Researcher: The target is a glycolipid-binding protein from Pseudomonadota, or possibly one domain of it: MITTAMWRRLDTPGHDVASLVQSDTGWLLHGVAVFLHELGPASVEYSVDLDPTWQTRGGHVRGHVAGNKFNHVITRDVDGWYLDGVLSAGTEQPCDLDYGFTPATNLQQLRRLALAPGRTAELSVVWFDIGVTALAVLPQRYERRGDTSYWYEAPTIPYEGLLDIAANGFVRLYPSLWAMESP

The starting design is a 92-residue minibinder: MSEVEENKLEMLLVAGKRVARAIGLMLVQEGKIEQVKRMAKKLIENLDKYPESKEVRKLKKLVKRYAKKVAKIGNKEENKEEKEKFKKEVLQ

Computed backbone of the complex, before any changes:
């Protein structure tokens, strides 16, 4: 079975579709985002490779923005996380990858945390978005406030908001940034 | 500045542009003035930790402009037409 979601961007024209598929070695999250980037039209294909416990092994991001192609490979080892084979400073601790251009990657973060209602978790993720030259560490906090609602903070951005999570584990509402398309 | 801090600044500049738009949308769509003020203040504080570059100055100006309009418009019903005008500006 393939789990899927589609979103519209709330702050600029755009749509995103993602799938989550079980593999022999864990899970594969894959998606495509098309949107109006500040520089021009963007088409971004992305993936996250996950182990059976929802820890990230790596990712891939390719496409184009304003006619300029890119192809990025994200890997990790005991020393930290690499963007295109170059170690990004200070990334030895995080276990999760976060793509700033899609709400899809909150799924594996929440699955790994496995929060019970009323519980809070703090974590750091490795953050990538189109245009960066290295990966960065983004501290985050989730508080599960109900069956489907999580208060989310990323203070160093900053961002805060009450996320709503669909039954399949994908974000349904990312306030002011994305909303899931529901038939 | 260390490589770690350079990477954090790069993230802040990329992500902060989207946060500035979110600040505007939170007022128009949900009337969350206190949340908007908090996010705008923190974004300025985070940017103030770094040397002034063209990019840092540009983002500060954008955040201040949106936060100022948010404070003037408020969440009052008589300002509905002005809220819609601002929404179009933010989504531009």

Where do they meet?

Modeller: All structures and changes in binding here are predictions, not measurements. The binder's first helix lies across the target's Trp127, Ala136, Leu138 and Ile157, with its Arg18 and Arg21 forming salt bridges to the target's Asp11. Its second helix follows the target from Pro155 to Glu160.

Researcher: Does Met11Gln/Leu43Lys leave the binder's affinity intact?

Modeller: No, predicted affinity drops sharply, so the starting design remains the incumbent. In the first helix, Gln11 keeps methionine's neighbours, the target's Trp127, Ala136, Leu138 and Ile157. In the second, Lys43 still touches the target's Pro158 and adds a hydrogen bond to the Ile157 backbone. Shedding water from polar groups against this greasy surface is probably costly, though either mutation could be responsible.

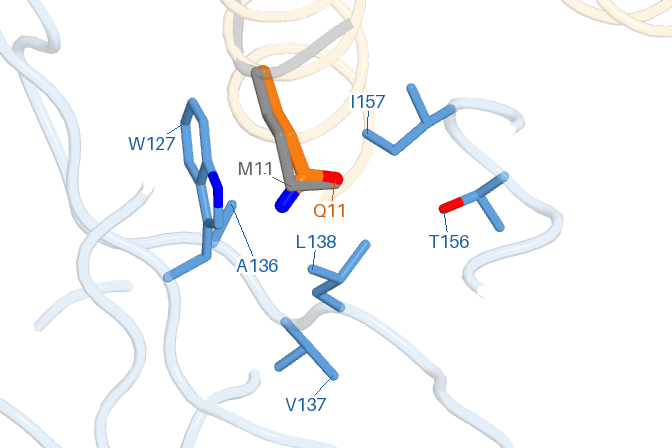
Met11Gln near the target's Trp127, Ala136, Leu138 and Ile157, with the old side chain gray, the new one orange and target residues blue. Throughout, dashed lines are the polar contacts of just the one model drawn; the text counts only contacts that most of the models share.

Researcher: What would you anticipate from Val19Tyr?

Modeller: Essentially no change in predicted binding. Val19, in the first helix, only grazes the target's Ile157 and Pro158, whereas tyrosine lies against Ile157, Tyr159 and Leu177. The ring fits but brings no evident benefit, so valine stays.

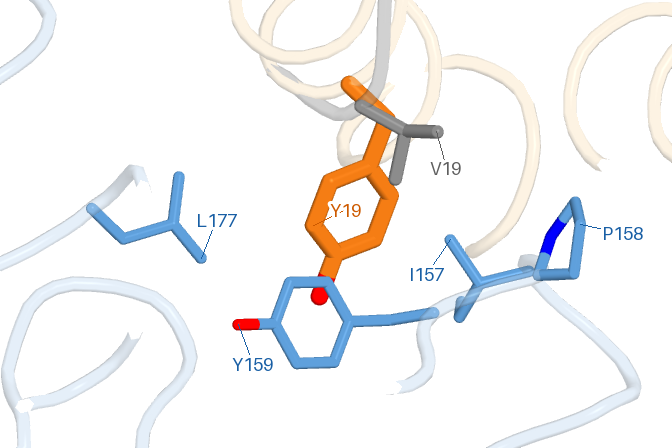
Val19Tyr with the target's Ile157, Pro158, Tyr159 and Leu177.

Researcher: Would Glu30Val bind more weakly than the incumbent, or more strongly?

Modeller: Probably neither; they are predicted to be roughly equal. Glu30, late in the first helix, brushes the target's Pro175, and valine makes no lasting contact. Little seems at stake here, and the mutation is dropped.

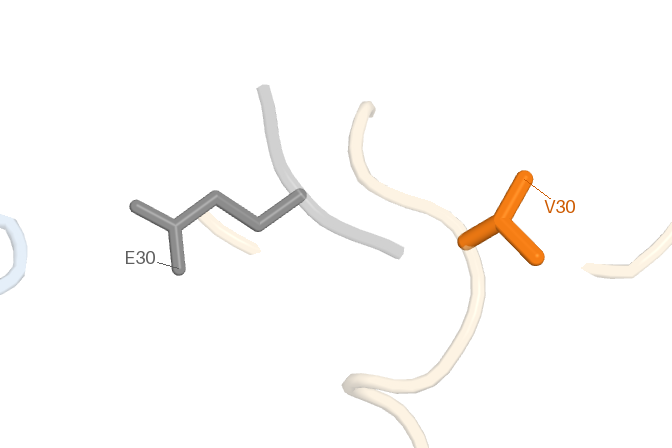
Glu30Val, with the old binder laid onto the new pose and no target residue close enough to draw.

Researcher: Would binding be better or worse after Ile33Leu/Val36Pro?

Modeller: Better, by prediction, and this becomes the incumbent. Position 33 is in the binder's loop and 36 is early in its second helix; neither holds a contact with the target before or after. Elsewhere, the binder's Val19 settles against the target's Ile157 and Pro158, and its Glu30 hydrogen-bonds to Ser176. Proline can suit the start of a helix, so the pair may adjust how the helices sit, but neither mutation can be credited alone.

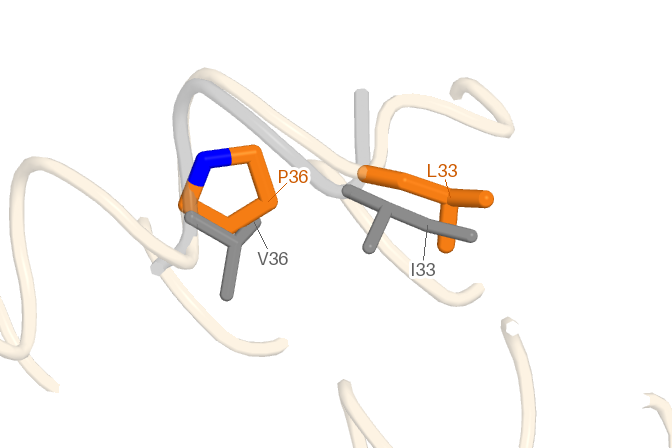
Ile33Leu/Val36Pro, with no target residue close enough to draw.

Researcher: Is the Lys8Arg version a better binder than the new incumbent?

Modeller: No, they are modelled as on par. Lys8, in the first helix, skims the target's Ala136 and Val137, and arginine skims only Ala136. The charge is conserved and the contact marginal, so lysine stays.

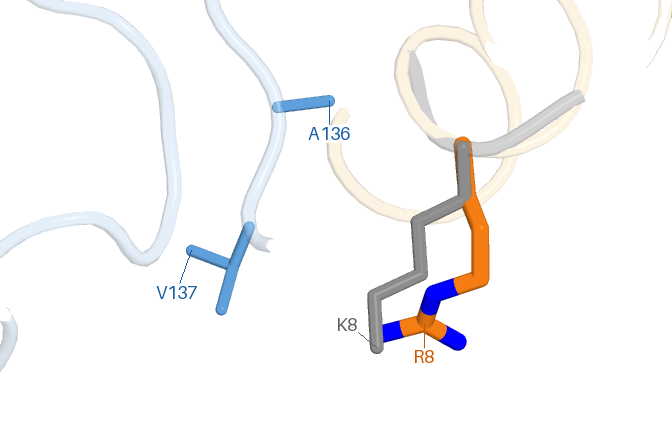
Lys8Arg beside the target's Ala136 and Val137.

Researcher: Would Asn46His be expected to raise or lower binding?

Modeller: Neither; predicted binding is about unchanged. Asn46, in the second helix, hydrogen-bonds to the target's backbone at Pro155, Thr156 and Ile157. Histidine keeps the Pro155 bond and rests on Thr156 and Pro158, while the binder's Lys42 gains a salt bridge to Glu160. These may offset the lost bonds. Asparagine is retained.

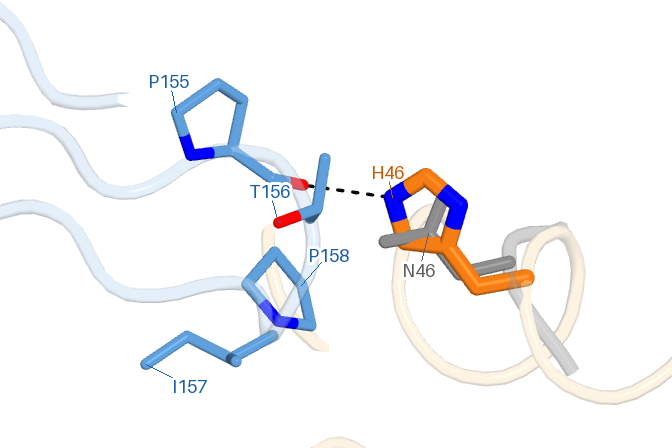
Asn46His against the target's Pro155, Thr156, Ile157 and Pro158.

Researcher: Does Glu3Gln preserve affinity?

Modeller: Yes, predicted affinity is intact, though no higher. Near the binder's amino terminus, glutamine leans on the target's Ala89, which glutamate hardly reaches. Alanine offers no charge to pair with, which may explain the indifference. The incumbent stands.

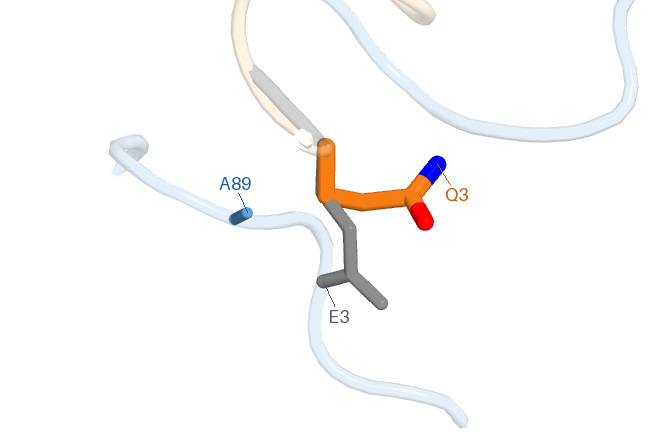
Glu3Gln next to the target's Ala89.

Researcher: What outcome would you expect from Met26Lys/Asn46Val?

Modeller: A predicted decline, so both are discarded. Met26, in the first helix, sits against the target's Ser176, which lysine scarcely reaches. Val46 touches Pro158, but its side chain cannot hydrogen-bond to the target's backbone as asparagine and histidine do. The bond from the binder's Glu30 to Ser176 also goes. Lost packing and lost hydrogen bonds are both plausible causes, and this design cannot separate them.

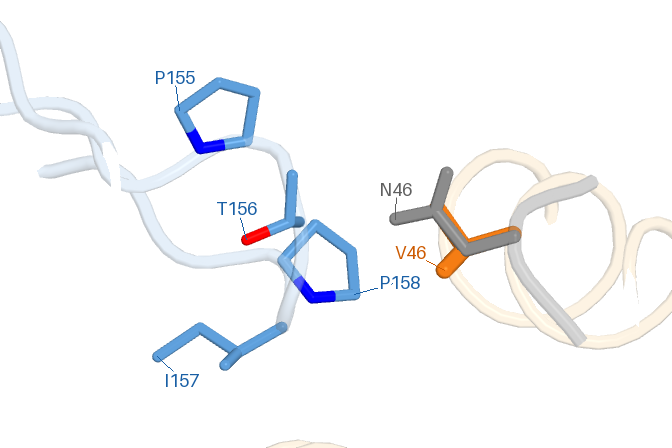
Asn46Val with the target's Pro155, Thr156, Ile157 and Pro158.

Researcher: Would Glu10Ala bind more weakly or more strongly?

Modeller: Probably neither; the predictions are roughly level. Glu10, in the first helix, touches the target's Val132 and Thr133 and hydrogen-bonds to the latter's side chain and backbone. Alanine gives all that up, suggesting these bonds gain little over bonds to water. Glutamate nevertheless stays.

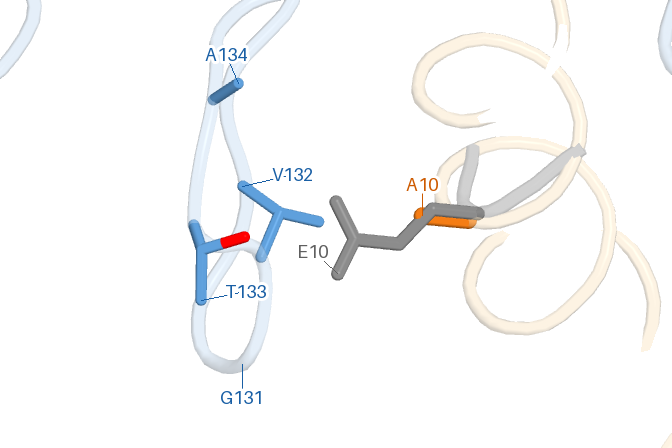
Glu10Ala beside the target's loop from Gly131 to Ala134.

Researcher: Is binding better or worse after Asn7Arg/Lys42Arg?

Modeller: Neither, it is predicted to be similar. In the incumbent's first helix, Asn7 is only loosely in touch with the target. Arginine hydrogen-bonds to the target's Thr133 and lies on Ala134 and Ala136, while Arg42, in the second helix, rests on Pro158 as lysine does. The added contacts yield no net gain, and neither mutation is kept.

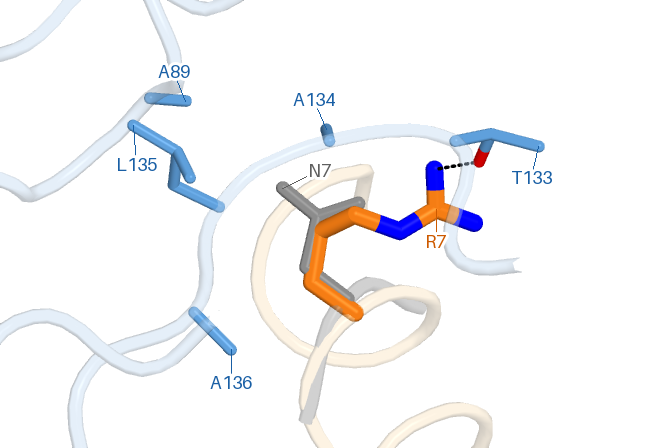
Asn7Arg near the target's Ala89 and Thr133 to Ala136.

Researcher: Is Val14Leu/Arg21Phe a better binder than the incumbent?

Modeller: No, the predictions put them on par. Both sit in the first helix. Leu14 keeps valine's contact with the target's Trp127 but not Asp129. Phe21 still touches the target's Asp11 but cannot form arginine's salt bridge, which therefore looks dispensable. The incumbent is unchanged.

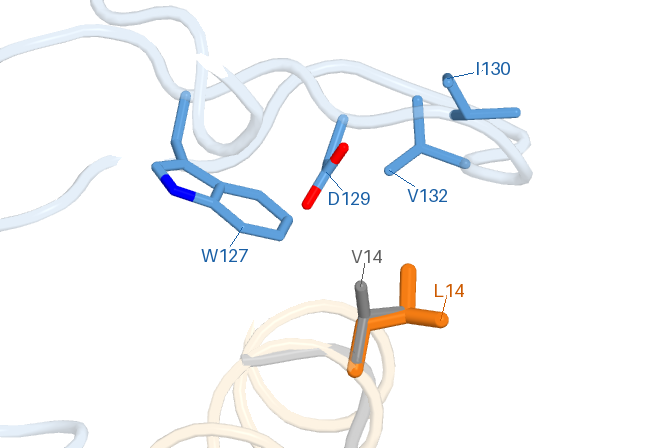
Val14Leu with the target's Trp127, Asp129, Ile130 and Val132.

Researcher: Would Arg21Met/Lys42Glu raise or lower binding?

Modeller: Neither; computed binding stays about the same. Met21 touches the target's Asp11, again without the salt bridge. Glu42 lies on the target's Pro158 despite the reversed charge, so that contact probably relies on the side chain's carbon stem. Neither is carried forward.

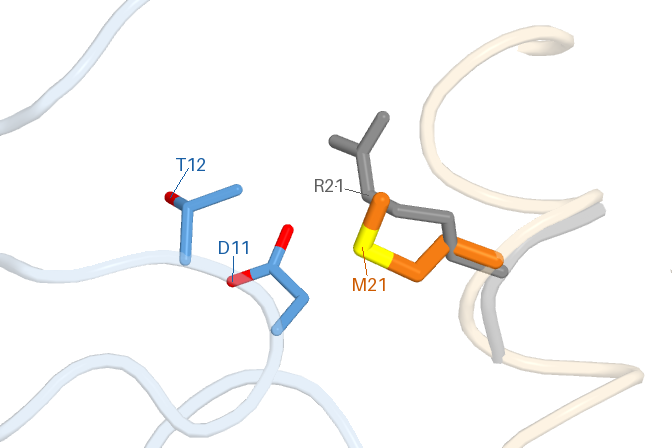
Arg21Met beside the target's Asp11 and Thr12.

Researcher: Does Leu91Phe leave affinity intact?

Modeller: Yes, modelled affinity holds. Leu91, in the fourth helix, rests against the target's Asp11, whereas phenylalanine only brushes Leu10 and Asp11. This contact appears peripheral, and leucine stays.

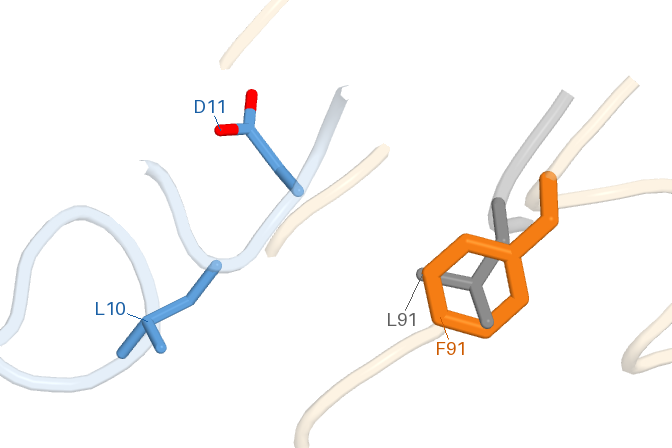
Leu91Phe near the target's Leu10 and Asp11.

Researcher: What would you anticipate from Arg18Lys/Leu25Val?

Modeller: Essentially no predicted change, so the incumbent stays. Arg18, in the first helix, pairs with the target's Asp11, bonds to the Leu177 backbone and lies against Leu177 and Trp178, but sits near the like-charged Arg9. Lysine still touches Leu177 and bonds to the Gly100 backbone instead, losing both the salt bridge and the repulsion, which may cancel. Further along, Val25 keeps leucine's contact with Asp11 and adds Ser176.

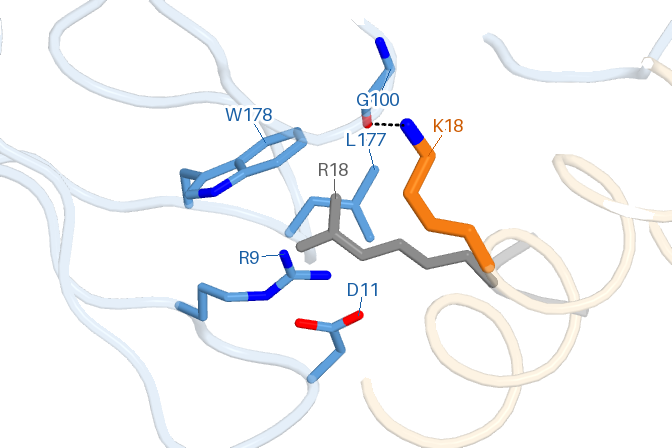
Arg18Lys among the target's Arg9, Asp11, Gly100, Leu177 and Trp178.

Researcher: Would Glu3Pro/Ala15Met bind more weakly or more strongly?

Modeller: Probably neither; predicted binding is roughly equal. Pro3, like glutamate, only grazes the target's Ala89. Met15, midway along the first helix, meets the same target residues as alanine, Trp127 and Ile157. A larger nonpolar side chain apparently fits without adding much, and neither mutation is adopted.

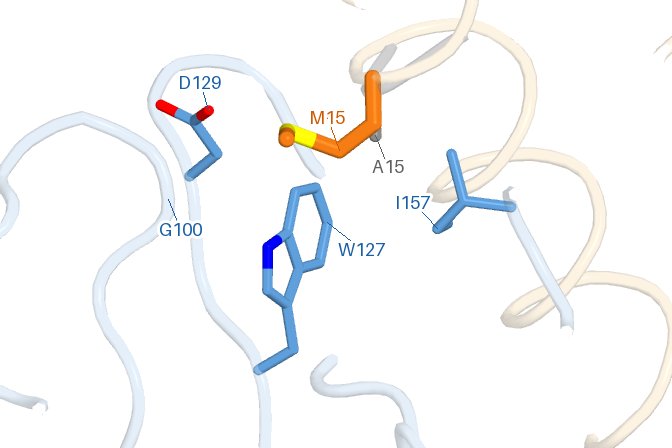
Ala15Met with the target's Gly100, Trp127, Asp129 and Ile157.

Researcher: Would binding be better or worse after Gln29Glu?

Modeller: Better, according to the prediction, and it becomes the incumbent. Position 29, late in the first helix, has no stable contact with the target as either residue. The binder's Glu3 now lies on the target's Ala89, but that also happens in several designs that bring no gain. The contacts do not explain this result.

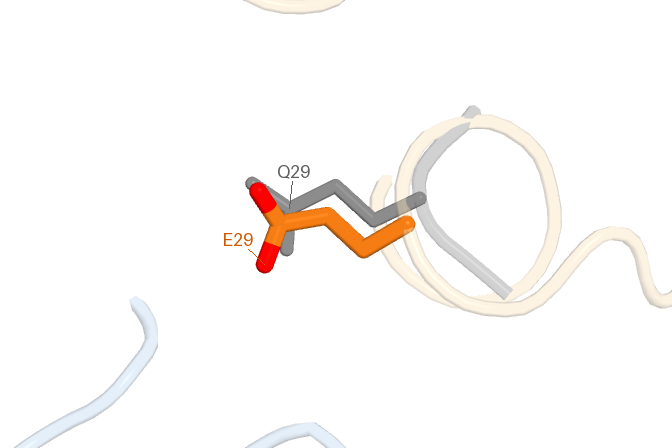
Gln29Glu, with no target residue close enough to draw.

Researcher: Which design is best overall?

Modeller: The one carrying Gln29Glu/Ile33Leu/Val36Pro, predicted to bind far better than the start, with a confidently modelled interface: MSEVEENKLEMLLVAGKRVARAIGLMLVEEGKLEQPKRMAKKLIENLDKYPESKEVRKLKKLVKRYAKKVAKIGNKEENKEEKEKFKKEVLQ

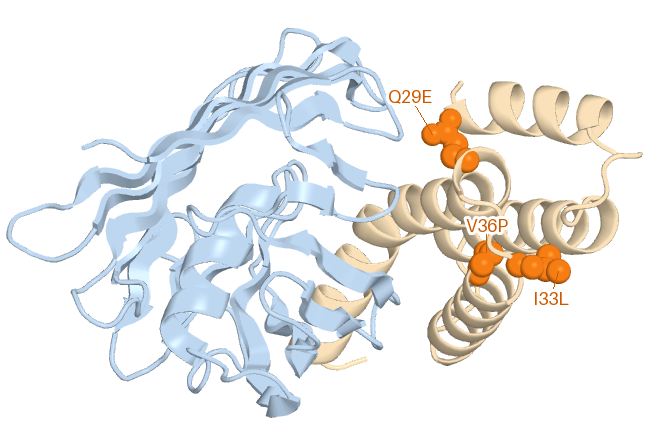
The final complex, with the target pale blue, the binder pale orange and side chains that differ from the start as orange spheres.

Researcher: What does this target want from a binder?

Modeller: The predictions favor nonpolar side chains over the target's Trp127, Leu138, Ile157 and Pro158, supplied by the binder's Met11, Leu12, Val14, Ala15, Val19 and Leu43. Positions 14, 15 and 19 accept larger residues without evident gain. They also favor keeping Met26 by the target's Ser176, and a hydrogen-bond donor at 46 for the backbone around Pro155. Avoid polar replacements at 11 and 43 together, and lysine at 26 with valine at 46; both warnings rest on paired mutations.

The binder's Gln35, Arg38 and Met39 meet the target around Glu160, and its Lys17 pairs with Glu38, but their importance is untested. Charged residues at 10, 18, 21 and 42 appear replaceable in the combinations tried. The predicted gains come from Glu29 and from Leu33 with Pro36, none in steady contact with the target, so the predictions favor preserving the hydrophobic face while exploring the turn between the first two helices.